The starting design is a 63-residue minibinder that lays two helices against its target, a methylated-DNA--[protein]-cysteine S-methyltransferase from Gammaproteobacteria incertae sedis. All structures and binding outcomes here are computed, not measured.

Target sequence: MSAHSNYQAIIASPLGPLGIVSRNEALCRIDFLPEDTALSPPADAAARRAAAQLRRYFGEPGWSFSLPLRPAGTPFQQSVWRQLQQIPAGQTRSYGHIARALDSGPRAVGNACRANPLPIVIPCHRVVAANGPGGYAGRTEGRNMEIKRWLLAHEGIAP

Starting binder sequence: DDDDEDREWERIRLEAELSRPIRRVLRRAFAGRDDDESQFEMDRLFARLMREVRRLLAARFRQ

Folding the sequences together gives this model.
């Protein structure tokens, strides 16, 4: 089993290596990988485009991604992820705000955010609880909270 | 406790703020070299610099 066989690129980032999965000319998944993971150059054009735009975003937090995306998920998850894509860098929304837009509840929105296969590009880090950033990427503490806080800080959002 | 949370947030904030000028300098140094091999080498340099930044910030905020 090899981490490199699952990714079309592994690039450096301020958050450690990022694994990029692309298929059929679209970006499907981004994974946060352990710091000691070896980098690898893009194997296809979709991974190359995603890598370039991620590098641009890390240098300029206001950069807007323009990439074909194919995240796998239920229709509800897809509707949440579309709402997330409308949140500009430097702004946040509450889980309740998103839930009201979709006639749903904050917990269901939170679950869909945690299921987001394209963090950073689909900006689930920009959805926060009223009293703090809340959980991120399927974990409630530790590295995932650091990633969320890092991305918010990168975009100029103070605690 | 609140003091530990404030120090952790400040460390994360500084790491984010330092990563941007490092990324911009490397992009200028590699300007006009957009081939995959040059971009891969730029990534390797960025990863080395960020590991050093993280070590220094960890030491600063350890206490």
């Amino acid at each position: 089993m090899s981490a490199h066989s699952n990714y079309q690129a592994i690039i450096a980032s301020p958050l450690g290596p990022l694994g990029i999965v692309s298929r059929n000319e679209a970006l499907c998944r981004i994974d946060f990988l352990p710091e000691d993971t070896a980098l690898s150059p893009p194997a296809d054009a979709a991974a190359r485009r995603a890598a370039a735009q991620l590098r641009r975003y890390f240098g300029e937090p206001g950069w807007s991604f323009s990439l074909p995306l194919r995240p796998a998920g239920t229709p509800f998850q897809q509707s949440v992820w579309r709402q997330l894509q409308q949140i500009p860098a430097g702004q946040t929304r509450s889980y309740g705000h998103i839930a009201r837009a979709l006639d749903s509840g904050p917990r269901a929105v939170g679950n869909a955010c945690r299921a987001n296969p394209l963090p950073i590009v689909i900006p689930c880090h920009r959805v926060v609880a009223a009293n703090g950033p809340g959980g991120y990427a399927g974990r409630t503490e530790g590295r995932n909270m650091e990633i969320k806080r890092w991305l918010l800080a990168h975009e100029g959002i103070a605690p | 406790d609140d003091d530990d949370e404030d120090r952790e947030w400040e460390r994360i904030r500084l790491e984010a703020e330092l990563s941007r000028p490092i990324r911009r300098v490397l992009r200028r140094a590699f300007a006009g070299r957009d081939d995959d091999e040059s971009q891969f080498e730029m990534d390797r340099l960025f990863a080395r610099l960020m590991r050093e930044v993280r070590r220094l910030l960890a030491a600063r905020f350890r206490q």

On the binder's first helix, Trp9, Ile12, Glu15 and Ala16 cover the target helix bearing Arg149, Trp150 and Ala153. On its second, Phe46 and Met50 meet the target loop around Pro14. Salt bridges join binder Arg11, Asp36, Asp43 and Arg54 to target Glu146, Arg48, Arg55 and Glu35, respectively. Each trial mutates the running best and is compared with it.

What's the verdict on D36N+F40H? Favourable: predicted binding improves, and this becomes the running best. On the binder's second helix, Asn36 trades a salt bridge with target Arg48 for hydrogen bonds to that residue and the backbone of target Pro42. Binder His40 keeps the phenylalanine's contacts with target Leu39 and Pro41, but not Ser40. This trial alone cannot assign credit to either mutation.

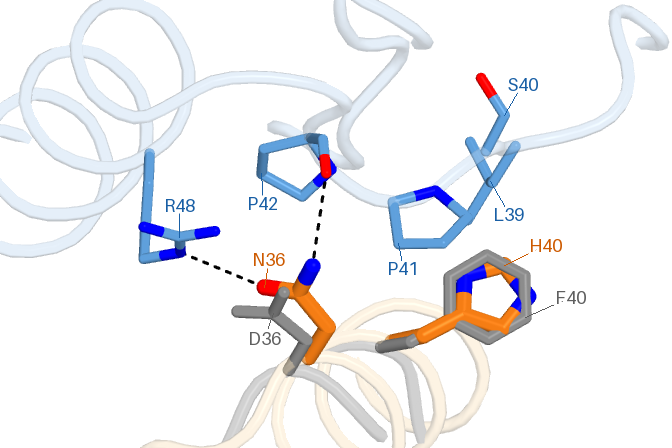
D36N+F40H, with old side chains in gray, new ones in orange, and target Leu39, Ser40, Pro41, Pro42 and Arg48 in blue. These views use one predicted model apiece and draw its polar contacts as dashes; some don't hold up in repeat predictions, and the text doesn't count them.

How does I12M+R24F look for binding? Poor; predicted binding deteriorates sharply. On the first helix, Ile12 rests against target Arg149 and Trp150, while binder Arg24 only grazes target Gly59. The variant cannot be placed reliably on the target. Disturbed packing at position 12 is a plausible cause, but either mutation could be responsible.

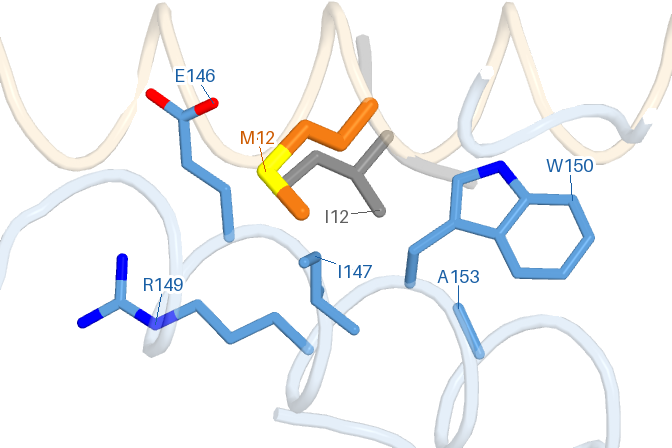
I12M beside target Glu146, Arg149, Trp150 and Ala153.

Is E15F+M42F worth synthesizing if the goal is tighter binding? No, it is predicted to bind far worse. Binder Glu15 lies against target Trp150, and binder Met42 brushes target Arg55. The new rings may be too bulky for these sites, but without a trustworthy pose their effects remain unclear.

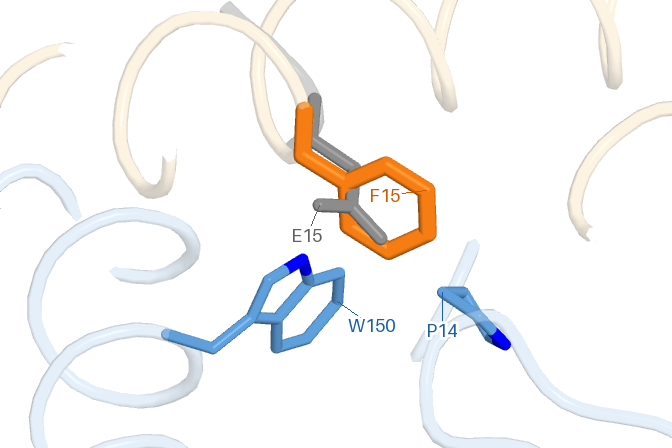
E15F near target Pro14 and Trp150.

Is D43E a gain-of-affinity mutation? No, it reduces predicted affinity. Asp43, on the second helix, hydrogen-bonds to the backbone of target Ala12 and forms a salt bridge with target Arg55. Glutamate keeps the charge but adds a methylene, which may carry the carboxylate past the spot that serves both partners. The variant's pose is too uncertain to confirm this.

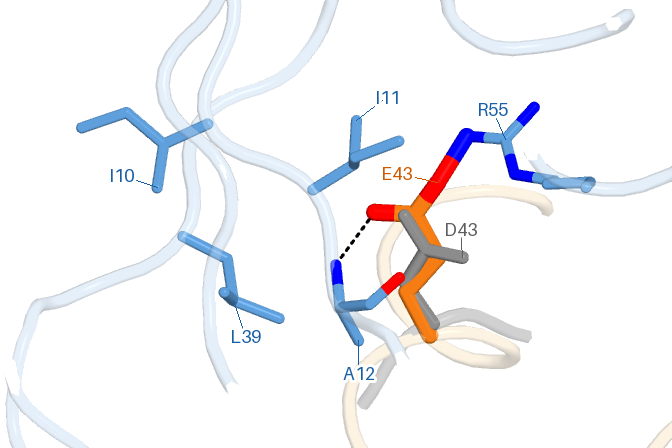
D43E among target Ile11, Ala12, Leu39 and Arg55.

What's the verdict on R11Y? Unfavourable, with much weaker predicted binding. Arg11 reaches from the first helix to pair with target Glu146. Tyrosine has no positive charge to offer that acid, which may explain why the variant finds no dependable position.

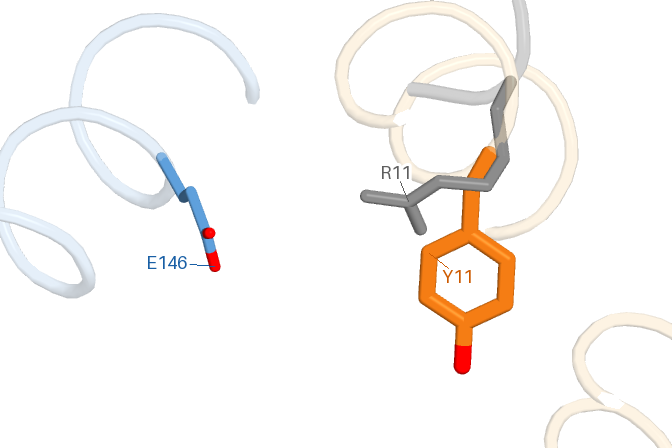
R11Y next to target Glu146.

How does D43F look for binding? Very poor; computed binding falls steeply. Phenylalanine can supply neither the hydrogen bond to target Ala12 nor the salt bridge to target Arg55, and no reliable pose emerges. A large nonpolar ring seems ill suited to this polar role.

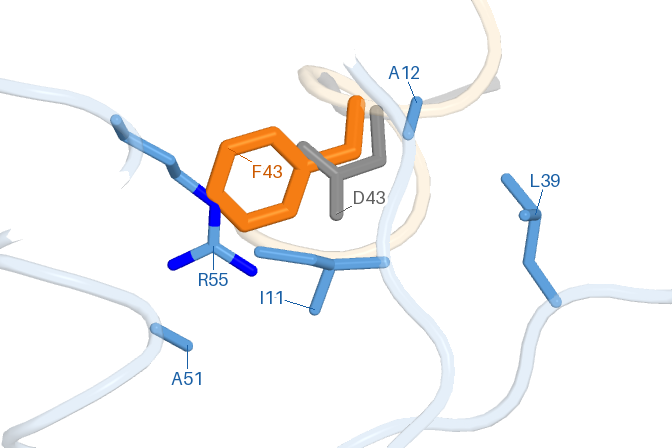
D43F, with the variant laid onto the earlier design's pose, near target Ala12, Leu39, Ala51 and Arg55.

Would E15K+D43A be worth making for tighter binding? No, it is expected to bind far worse. Lysine reverses the binder's charge beside target Trp150, while alanine removes the carboxylate that engages target Ala12 and Arg55. The resulting placement is uncertain. Losing binder Asp43 could be enough, so the result says little about lysine itself.

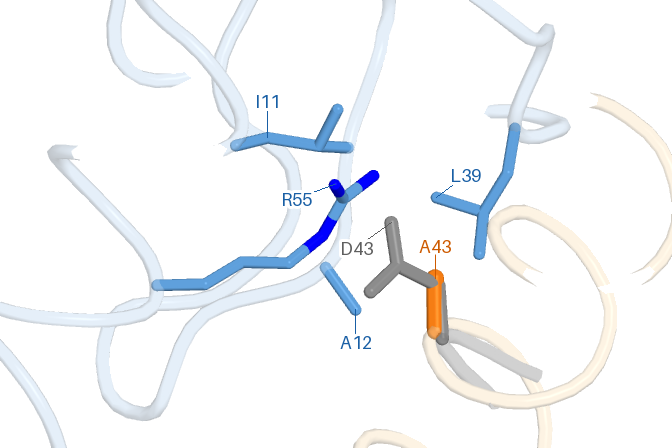
D43A, with the variant laid onto the earlier design's pose, near target Ile11, Ala12, Leu39 and Arg55.

Does R54L gain affinity? No, predicted affinity drops greatly. On the second helix, Arg54 hydrogen-bonds to the backbone of target Pro14 and pairs with target Glu35. Leucine can do neither, and the variant has no convincing pose, suggesting that these polar links help secure this end of the helix.

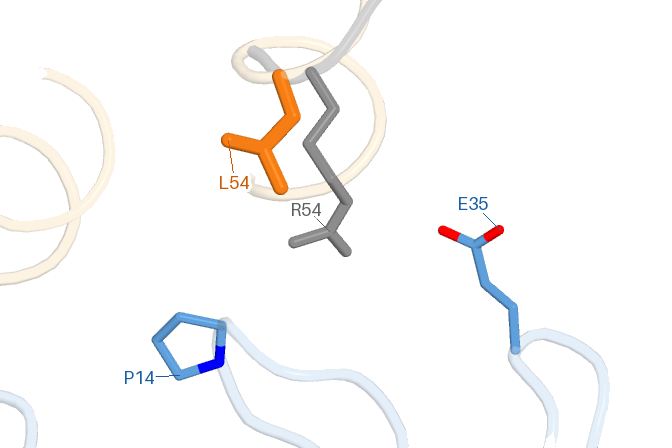
R54L beside target Pro14 and Glu35.

What's the verdict on E15V? Unfavourable, with weaker modelled binding. Binder Glu15 lies against target Trp150, whereas valine only skims that ring and target Pro14. Even a charged residue can pack through its methylene groups, and valine probably lacks the reach. Farther away, binder His40 gains contact with target Ser40, and binder Asn36 loses target Pro41.

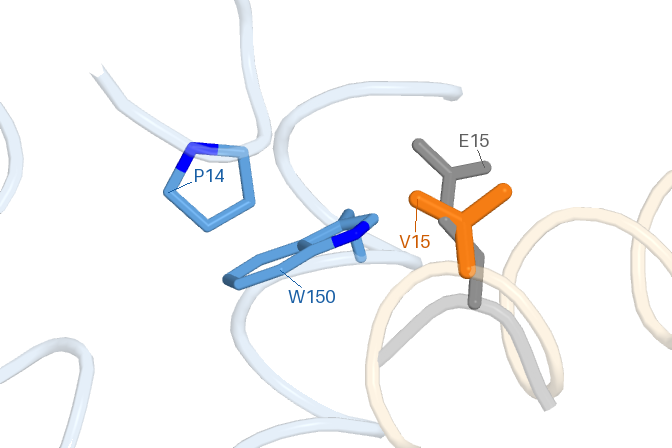
E15V with target Pro14 and Trp150.

How does R13E look for binding? Poor; the prediction is a large loss. Arg13, on the first helix, makes only glancing contact with target Ala153, and the variant cannot be positioned with confidence. The contacts do not explain so large an effect.

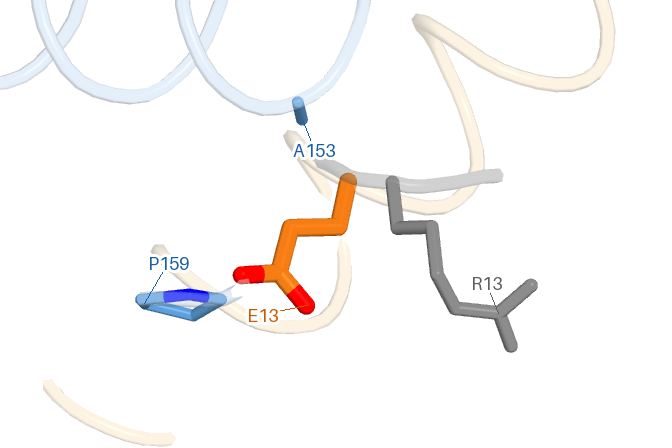
R13E near target Ala153 and Pro159.

Is the N36D variant worth synthesizing for tighter binding? Yes, likely so: predicted binding improves, making it the running best. Restoring binder Asp36 exchanges asparagine's hydrogen bonds for the salt bridge to target Arg48, which appears to prefer a charged partner. Binder His40 also picks up target Ser40, and binder Glu8 no longer sits close to the like charge of target Glu146.

Only F40H now separates this design from the start, so the net gain belongs to histidine. Its more polar ring may better suit the target loop from Leu39 to Pro41, though it touches the same residues as phenylalanine.

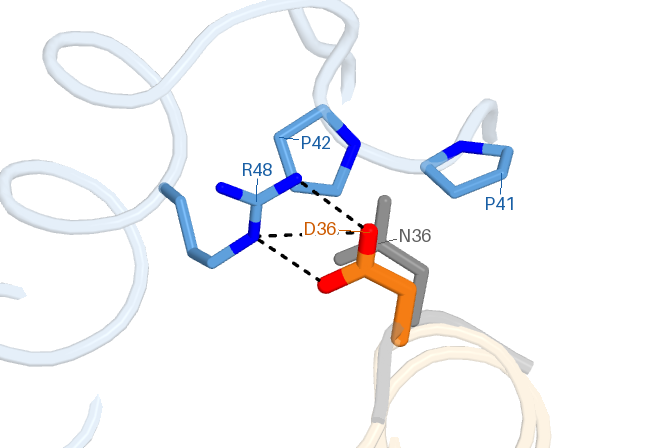
N36D beside target Pro41, Pro42 and Arg48.

Is E8L a gain-of-affinity mutation? No, predicted affinity is about the same, and the mutation is not kept. On the first helix, Glu8 gives up a salt bridge with target Arg149, and leucine instead leans on target Glu146 and Arg149. The new packing may roughly repay the lost attraction.

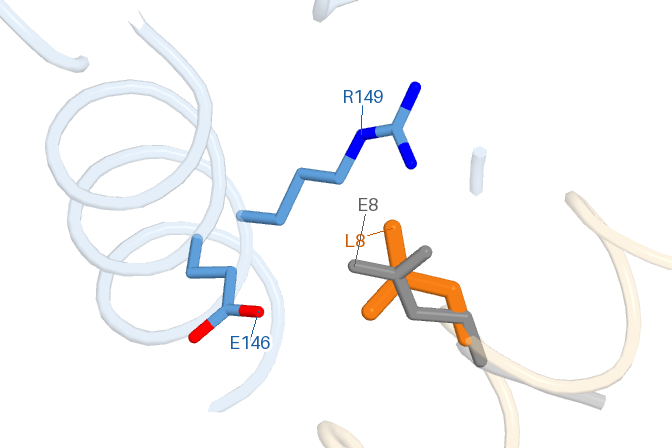
E8L alongside target Glu146 and Arg149.

What's the verdict on D43E now that binder Asp36 is back? Unfavourable, with far weaker predicted binding. Aspartate's links to target Ala12 and Arg55 again give way to an uncertain pose. A loss in both backgrounds suggests that side-chain length matters here even when charge is preserved.

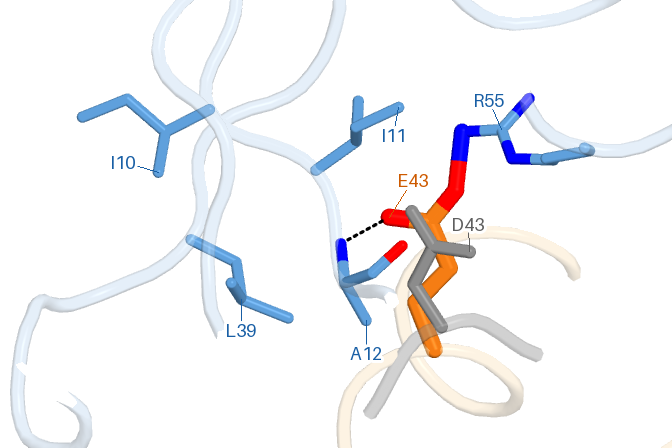
D43E with target Ile10, Ile11, Ala12, Leu39 and Arg55.

How does S19H look for binding? Poor; modelled binding deteriorates greatly. The small Ser19 of the first helix touches target Pro14, and histidine extends that contact to target Phe58 and Trp150. However, binder Arg20 loses its packing against target His154, and binder Glu8 comes close to the negative target Glu146. The ring may gain its own contacts by unsettling the rest of the helix.

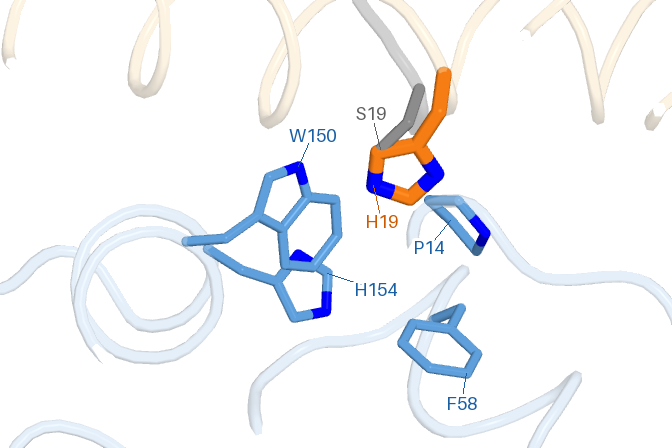
S19H among target Pro14, Phe58, Trp150 and His154.

Is E5N worth making for tighter binding? Probably not; predicted binding is essentially unchanged, so the running best stays. Near the start of the first helix, Glu5 forms a salt bridge with target Arg149, which asparagine hardly reaches. That peripheral bridge apparently contributes little.

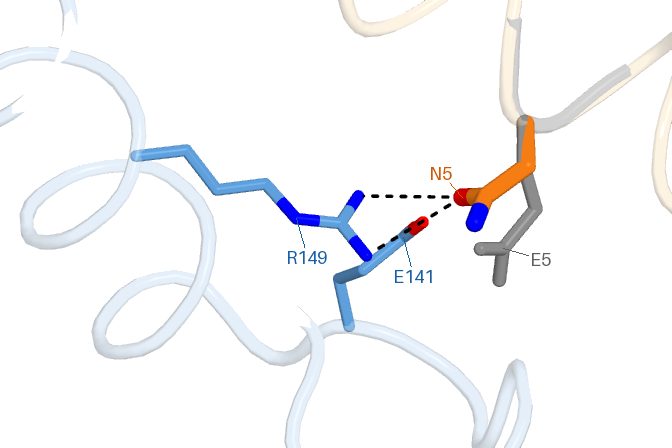
E5N near target Glu141 and Arg149.

Does R23M gain affinity? Yes, predicted affinity improves greatly, and the variant becomes the running best. Arg23, on the first helix, touches target Arg55 and Gly59 but puts its positive charge beside that of Arg55. Methionine keeps both contacts and adds target Phe58, while binder Arg24 gains a hydrogen bond to the backbone of target Gly59. A flexible, neutral side chain probably helps by both relieving repulsion and improving packing.

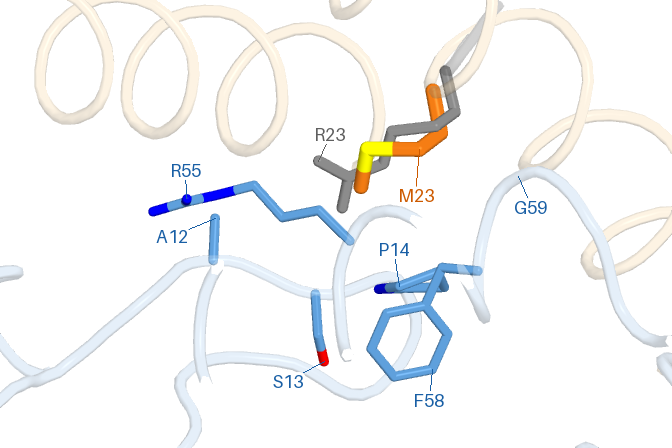
R23M with target Pro14, Arg55, Phe58 and Gly59.

What's the verdict on I12R? Unfavourable, with much weaker computed binding. Binder Arg12 abandons isoleucine's packing against target Arg149 and Trp150 to form a salt bridge with target Glu146. Binder Arg11 loses its own bridge to that acid, and binder Met50 loses contact with target Pro14. The design seems merely to swap one bridge for another while sacrificing nonpolar contact.

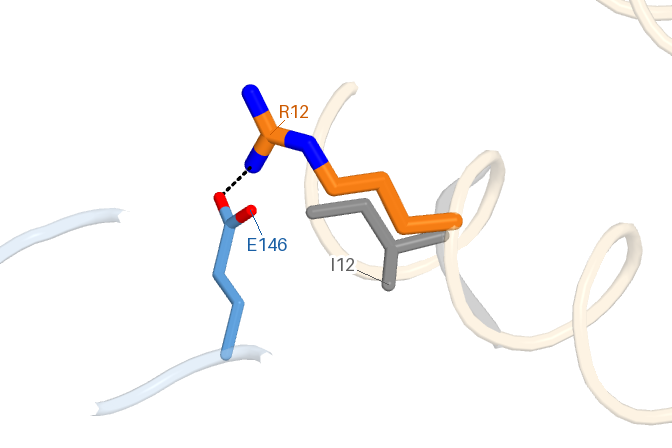
I12R beside target Glu146, with the old binder laid onto the new pose.

The best design overall carries R23M+F40H. It is predicted to bind far better than the start, and its interface is modelled with confidence.

Final binder sequence: DDDDEDREWERIRLEAELSRPIMRVLRRAFAGRDDDESQHEMDRLFARLMREVRRLLAARFRQ

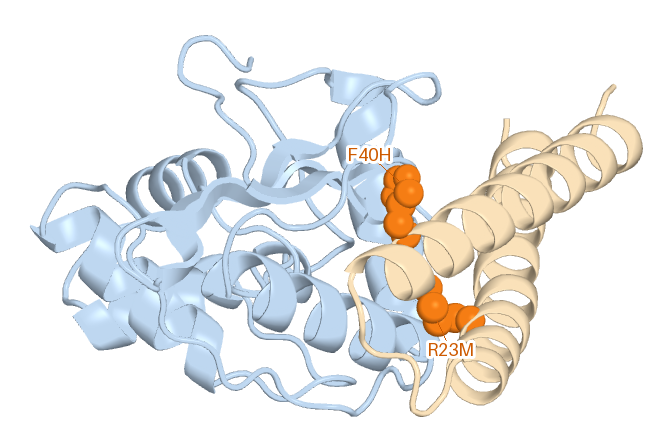
The whole final complex, with the target in pale blue, the binder in pale orange and the R23M+F40H side chains as orange spheres.

On the binder's first helix, the predictions favour nonpolar Ile12 and the reach of Glu15 against target Trp150, positive Arg11 opposite target Glu146, and a small residue such as Ser19 by target Pro14. They strongly favour neutral methionine over arginine at binder position 23, beside target Arg55 and Phe58. Binder positions 5 and 8 tolerate the mutations tried.

On the second helix, they favour Asp36 facing target Arg48, His40 on the target loop from Leu39 to Pro41, the short acid Asp43 linking target Ala12 and Arg55, and Arg54 linking target Pro14 and Glu35. Across the binder, they argue against lengthening or neutralizing Asp43, removing the charge of Arg11 or Arg54, reversing that of Arg13, and adding contacts at positions 12 or 19 at the expense of existing ones.